Side-chain recognition between a minibinder and a Campylobacter acyl carrier protein

The target was an acyl carrier protein from Campylobacter, or possibly one domain of it: MDNNEFEKLLAKANLGKKEFSQISNTPYQTIMNWKRIDSVPDWTKPFLENHLKVKSYEQIKEIVFKIEKP

The starting design was a minibinder of 77 residues: RRRRRRRRRRRRRARRARLRRLIPKMRRLAAKLGPQNPEVLDLVYRAAQRLENADDDDDDDAIEIAEEILELLLQLA

In silico complex, binder last:
Amino acid sequence: MDNNEFEKLLAKANLGKKEFSQISNTPYQTIMNWKRIDSVPDWTKPFLENHLKVKSYEQIKEIVFKIEKP
Amino acid sequence: RRRRRRRRRRRRRARRARLRRLIPKMRRLAAKLGPQNPEVLDLVYRAAQRLENADDDDDDDAIEIAEEILELLLQLA
């Protein structure tokens, strides 16, 4: 996939490239190189989509546990 | 005091009506997501039951919670 699609996915997940580097254990320089070559590994798409889903699920779980607590 | 009490009842009824519209929407959206997110369906049904049974004094809080859950469910979709 191209870098433009990757950057749109990052924005949707509310992540910067530094944050993505941290959560994916991918060196920051590697990520910057993807922009230079305009080629991003396909695994990044399901990774970011799953990250957003996990984050949303965790927030729902937190809200529900708050409601159920005395 | 009479005007204040009547205004409070109208606002209370409006909040309940809004909450009653939000809760089925939460359930429907969670059911759509259920095959991919089975734990979400359970969580939302538990929350929906609590919000339906909430004290009238907590209707503003219940509405806010329902709207927040709906927003998160849309992100899951």

The site was a helical stretch of the target running from L52 to E68. The binder's second helix placed E39 and V40 against target Y57, L43 against target Y57, I60, K61 and V64, and R46 and R50 against target E68. Its third helix brought I65 to target I67, its own E68 and I69 to target I63, and L72, L73, Q75 and L76 to the target surface between K53 and I60.

All structures and binding effects described here were computed, not measured. Each variant was made from the best design so far, the incumbent, and compared with it.

Consider first Q75N, which greatly improved predicted binding. The binder's glutamine had formed a hydrogen bond to target S56. Asparagine, one methylene shorter, kept that bond and also rested against target L52, while binder I65 lost contact with target I67. The shorter amide may have fitted more neatly, although these small changes hardly explained so large a gain. Q75N was carried forward.

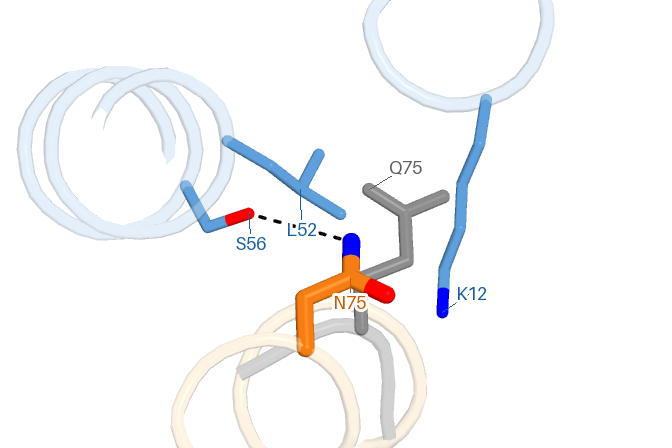
Q75N, with the old side chain in gray, the new one in orange, and target K12, L52 and S56 in blue. Only one of the repeated predictions is pictured each time, with dashes for its possible hydrogen bonds; some don't hold up in repeat predictions, and the text doesn't count them.

With L76E, predicted binding suffered severely. The leucine, at the end of the third helix, had lain against target K53 and S56, whereas the glutamate variant could not be placed reliably on the target. Despite the nearby lysine, the cost of stripping water from a carboxylate probably outweighed any attraction between the charges. Leucine was retained.

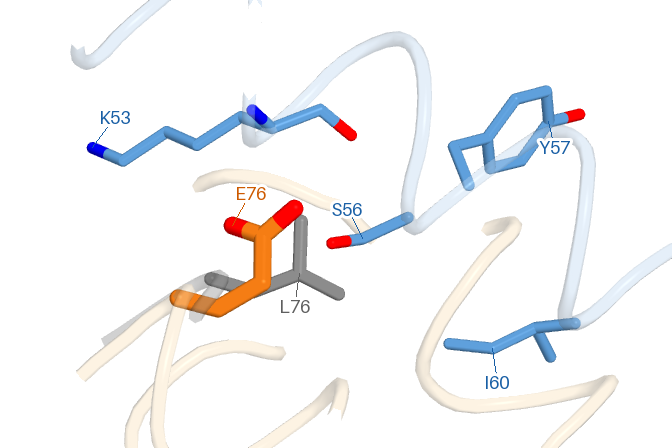
L76E beside target K53, S56, Y57 and I60.

L43R in the binder's second helix produced far looser modelled binding than the incumbent and was discarded. Leucine had nestled among target I60, K61 and V64; with arginine, no dependable complex emerged. A long, positively charged side chain was presumably ill suited to a patch made of aliphatic residues and a lysine.

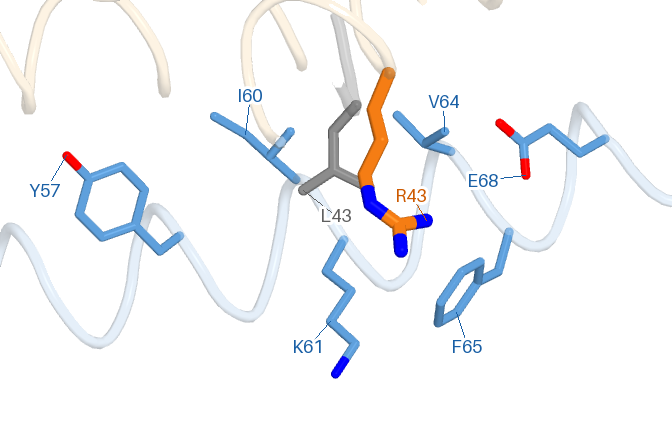
L43R among target residues including Y57, I60, K61 and V64.

The I69V/L72F variant was predicted to lose a great deal of affinity and was not kept. On the third helix, I69 had touched target I63, and L72 had fitted among target S56, Q59 and I60. The variant's binding mode was uncertain. Valine may have left a gap, or the phenyl ring may have been too bulky, but the two effects could not be separated.

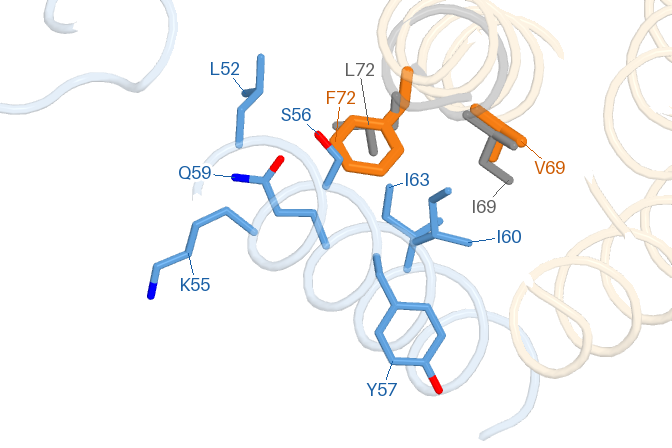
I69V/L72F laid onto the earlier design's pose, near target S56, Q59, I60 and I63.

Carrying A47D, the binder was expected to attach much less firmly. The alanine, on the second helix, had only grazed target V64 and I67, yet its replacement left no well-defined complex. Aspartate would have brought both bulk and charge toward those nonpolar side chains, a likely reason why so light a contact mattered. Alanine stayed.

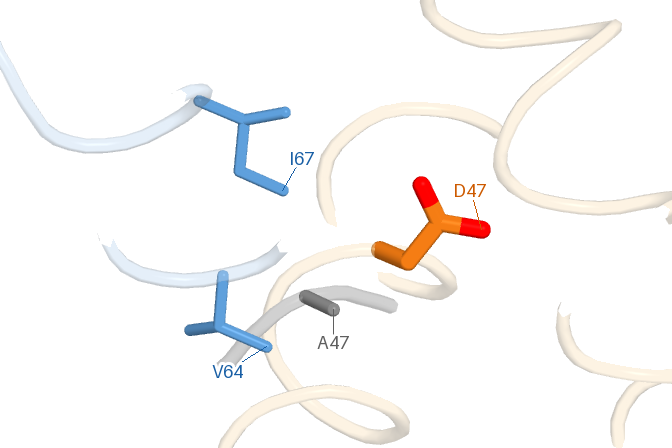
A47D laid onto the earlier design's pose, facing target V64 and I67.

Relative to the incumbent, L76T was predicted to bind worse and was set aside. Threonine kept the leucine's contact with target K53 but exchanged target S56 for Y57, and binder L43 came away from target I60. A short, partly polar side chain apparently filled this end of the interface less well.

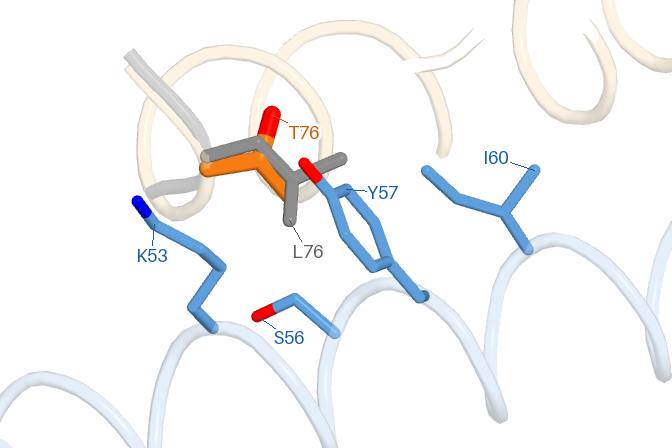
L76T with target K53, S56, Y57 and I60.

Consider L72I, which worsened computed binding and was dropped. Isoleucine met target S56, Q59 and I60 just as leucine had, but contacts shifted elsewhere. Binder E39 lost its hydrogen bond to target Y57, and binder N75 left target L52 and S56 to bond with the backbone of target K12. Binder V44 and I65 gained contacts with target I60 and I67, respectively. Branching closer to the backbone seemed enough to reseat the binder less favorably.

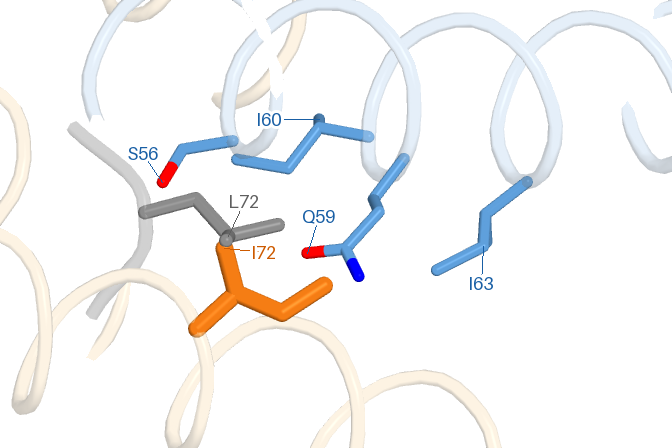
L72I against target S56, Q59, I60 and I63.

In the case of E39R/L72V, predicted binding suffered, and neither mutation was kept. Arginine still leaned on target Y57 but lacked the glutamate's hydrogen bond, while valine retained the leucine's partners. Binder V44, L51 and I65 picked up target I60, I67 and I63, respectively. However, binder L43 lost target V64, and target E68 lost both its salt bridge to binder R46 and its contact with binder R50. This suggested another shift in seating, attributable to neither mutation alone.

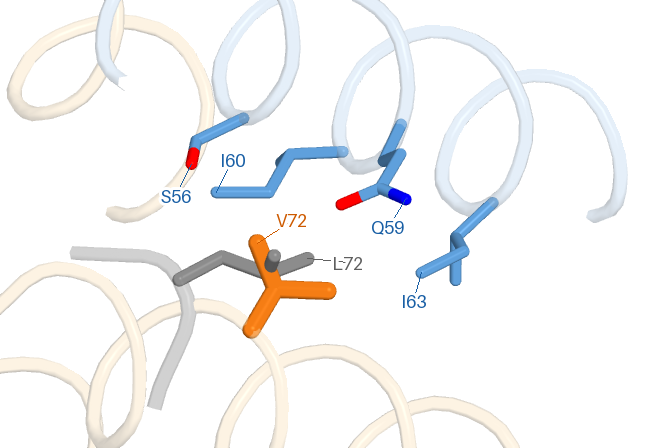
L72V with target S56, Q59, I60 and I63.

E68R/L72Y in the binder, compared with the incumbent, gave much looser predicted binding and was rejected. Binder E68 had rested on target I63, and L72 on target S56, Q59 and I60; the variant found no convincing placement. Both variants with an aromatic ring at position 72 had thus fared badly, which hinted at crowding, though each carried a second mutation.

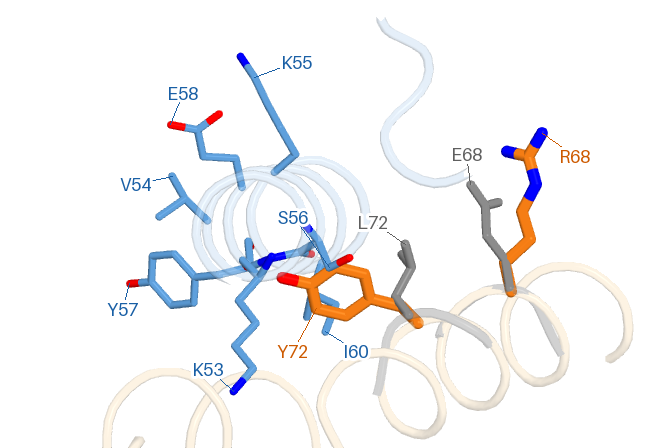
E68R/L72Y laid onto the earlier design's pose, near target K53, S56, Y57 and I60.

The binder's E68D variant was expected to keep about the same affinity. Glutamate had lain against target I63, which the shorter aspartate scarcely reached. That contact between an acidic side chain and a nonpolar one apparently contributed little. The incumbent was unchanged.

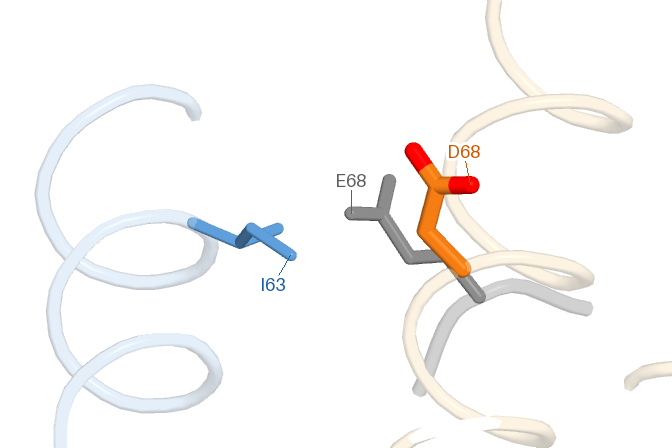
Binder mutation E68D next to target I63.

Carrying R46N/N75D, the binder was predicted to attach far less firmly, and the pair was discarded. R46 had touched target V64 and formed a salt bridge with target E68, while N75 had engaged target L52 and S56. No trustworthy arrangement remained. Asparagine lacks arginine's reach and charge, and aspartate cannot donate a hydrogen bond as an amide can, so either change could have been responsible.

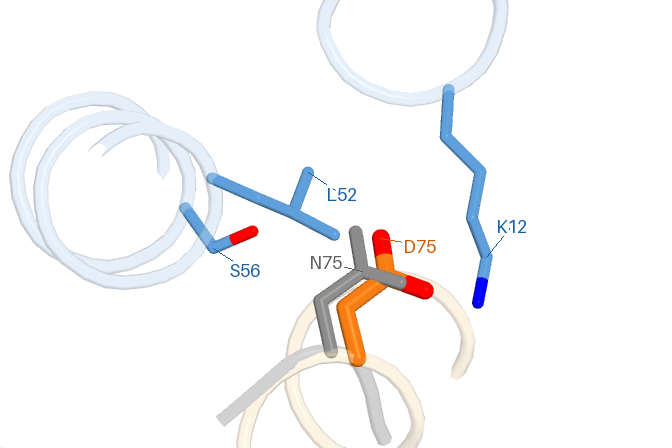
N75D near target K12, L52 and S56.

Relative to the incumbent, R46Y bound worse in the predictions. Tyrosine lay against target V64 and E68 but could not preserve the salt bridge. Binder R50 also lost target E68, although binder I65 regained target I67. Packing alone appeared a poor substitute for a positive charge opposite the target's glutamate, and arginine was retained.

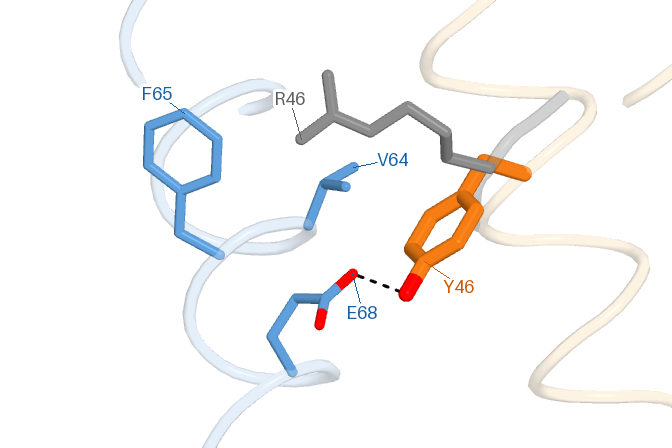
R46Y beside target V64, F65 and E68.

Consider E68K/A77Q in the binder, which improved predicted binding. Lysine rested on target I63 as glutamate had. The terminal alanine had just brushed target K53, and glutamine made no lasting target contact. The contacts therefore did not explain the gain. Reversing a charge on the acidic third helix may have helped, but neither mutation was tested alone. Both joined Q75N in the incumbent.

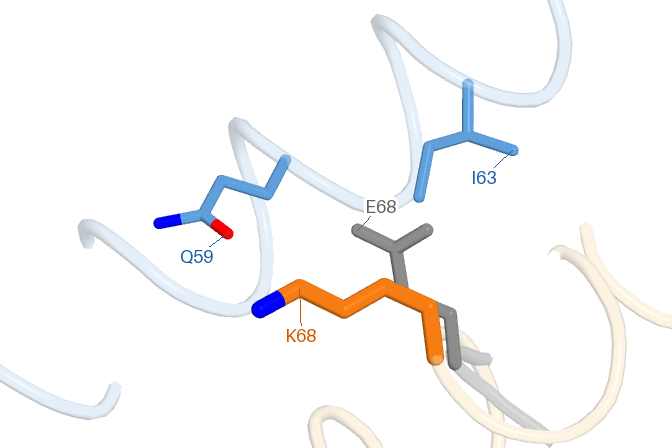
Binder mutation E68K with target Q59 and I63.

As for E39G, modelled binding was essentially unaffected. Glycine gave up the hydrogen bond to target Y57 and nearly all contact with that residue. Meanwhile binder L43 reached target Y57, and binder L76 lost target S56. The hydrogen bond seemed dispensable, perhaps because the new leucine contact compensated. The incumbent kept E39.

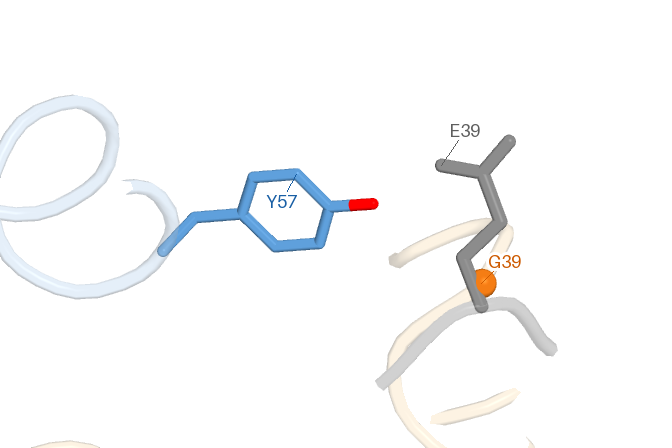
E39G opposite target Y57.

L76M in the binder produced predicted binding roughly equivalent to the incumbent's and was not adopted. Methionine touched target S56 and Y57 where leucine had touched K53 and S56, and binder R46 slipped off target V64. A long, flexible, nonpolar side chain could apparently stand in for leucine even with somewhat different partners.

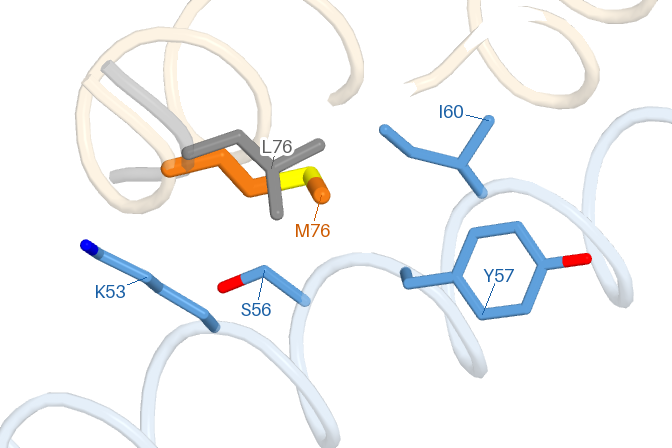
L76M among target K53, S56, Y57 and I60.

The R1N variant was computed to retain about the incumbent's affinity. Neither arginine nor asparagine at the binder's amino terminus made a persistent contact with the target, consistent with the lack of effect. The mutation was not carried forward.

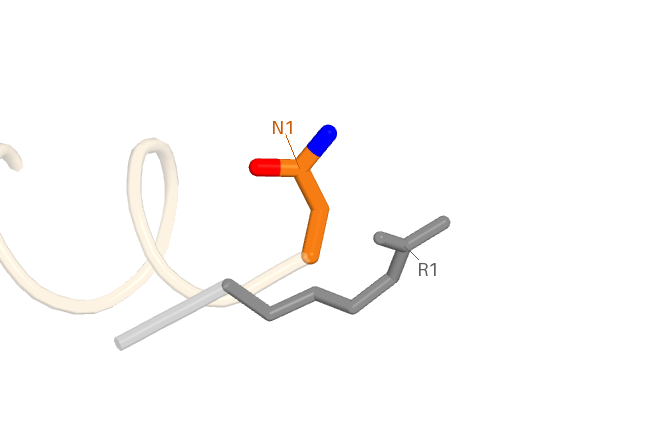
R1N, with no target residue close enough to be drawn.

Carrying L43V/N75Q, the binder was expected to hold the target far less firmly, and the incumbent stood. Valine kept target V64 but lost I60 and K61, while glutamine preserved the contact with target L52 and the hydrogen bond to S56. Binder E39 gained a salt bridge to target K61, and binder A47 replaced R46 against target V64. The reduced packing at position 43 was a plausible cause, but the variant also reversed the favorable Q75N mutation. Since glutamine reached target L52 here, that contact alone was unlikely to explain asparagine's earlier advantage.

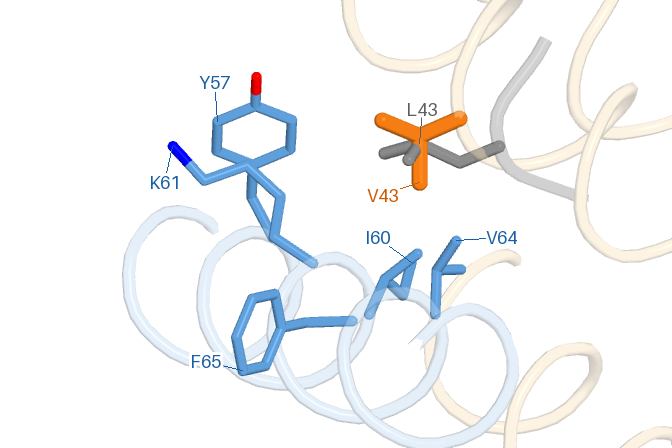
L43V facing target Y57, I60, K61, V64 and F65.

Relative to the incumbent, L76V was modelled as binding worse and was not kept. Valine held on to target S56 but lost K53, and binder R46 lost target V64. Because nonpolar valine fell short as threonine had, short reach or branching near the backbone seemed a likelier shared fault than polarity.

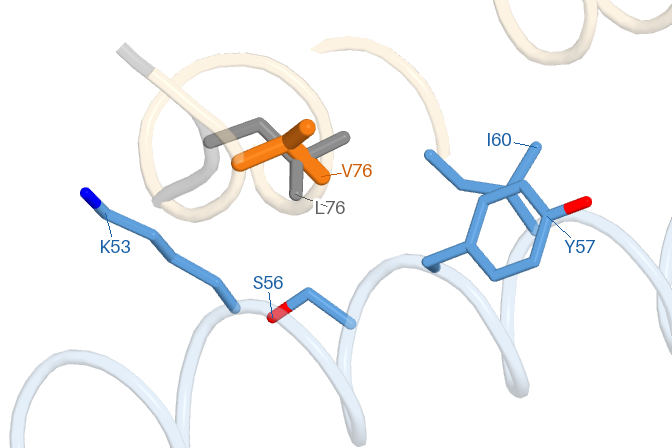
L76V near target K53, S56, Y57 and I60.

Consider R5A, which left predicted binding about where it was. Position 5 lay in the binder's first helix, and neither arginine nor alanine engaged the target steadily, so the lost charge presumably mattered little to recognition. The incumbent remained in place.

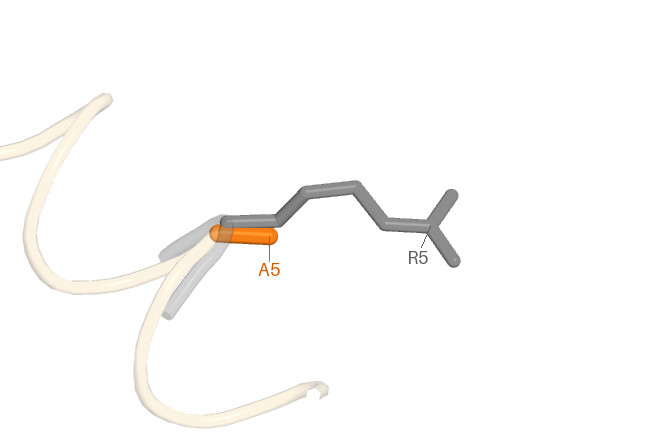
R5A, with no target residue near enough to be shown.

The best design overall carried E68K/Q75N/A77Q and was predicted to bind far better than the starting design, through a confidently modelled interface. Its sequence was: RRRRRRRRRRRRRARRARLRRLIPKMRRLAAKLGPQNPEVLDLVYRAAQRLENADDDDDDDAIEIAEKILELLLNLQ

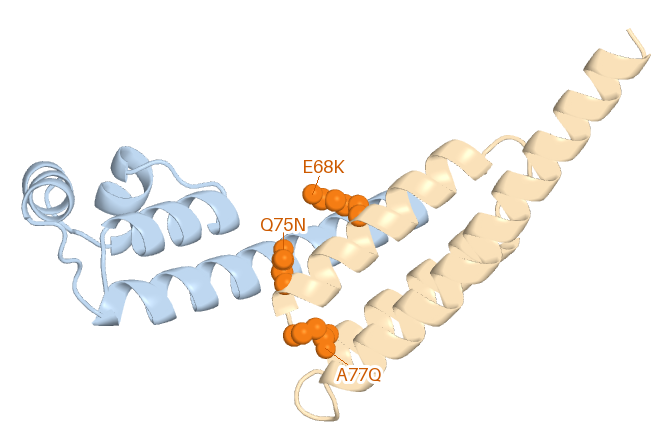
The final complex, with the target in pale blue, the binder in pale orange, and side chains that differ from the start as orange spheres.

The predictions favored a binder that covered target I60, I63 and V64 and their neighbors with closely fitted aliphatic side chains. Leucine was preferred at binder positions 43 and 72, and at 72 even isoleucine did worse. Position 76 called for a long nonpolar residue, either leucine or methionine. Binder V40, I69 and L73 completed this surface, though none was varied alone.

At the ends of the site, the predictions favored asparagine at binder position 75, bonded to target S56, and arginine at 46, paired with target E68 and flanked by binder R50. Binder K68 and Q77 were beneficial as a pair, while positions 1, 5 and 39 each tolerated a substitution. The changes to avoid were arginine at 43, an acid at 47 or 76, short branched residues at 76, loss of the positive charge at 46 and, less certainly, aromatic rings at 72.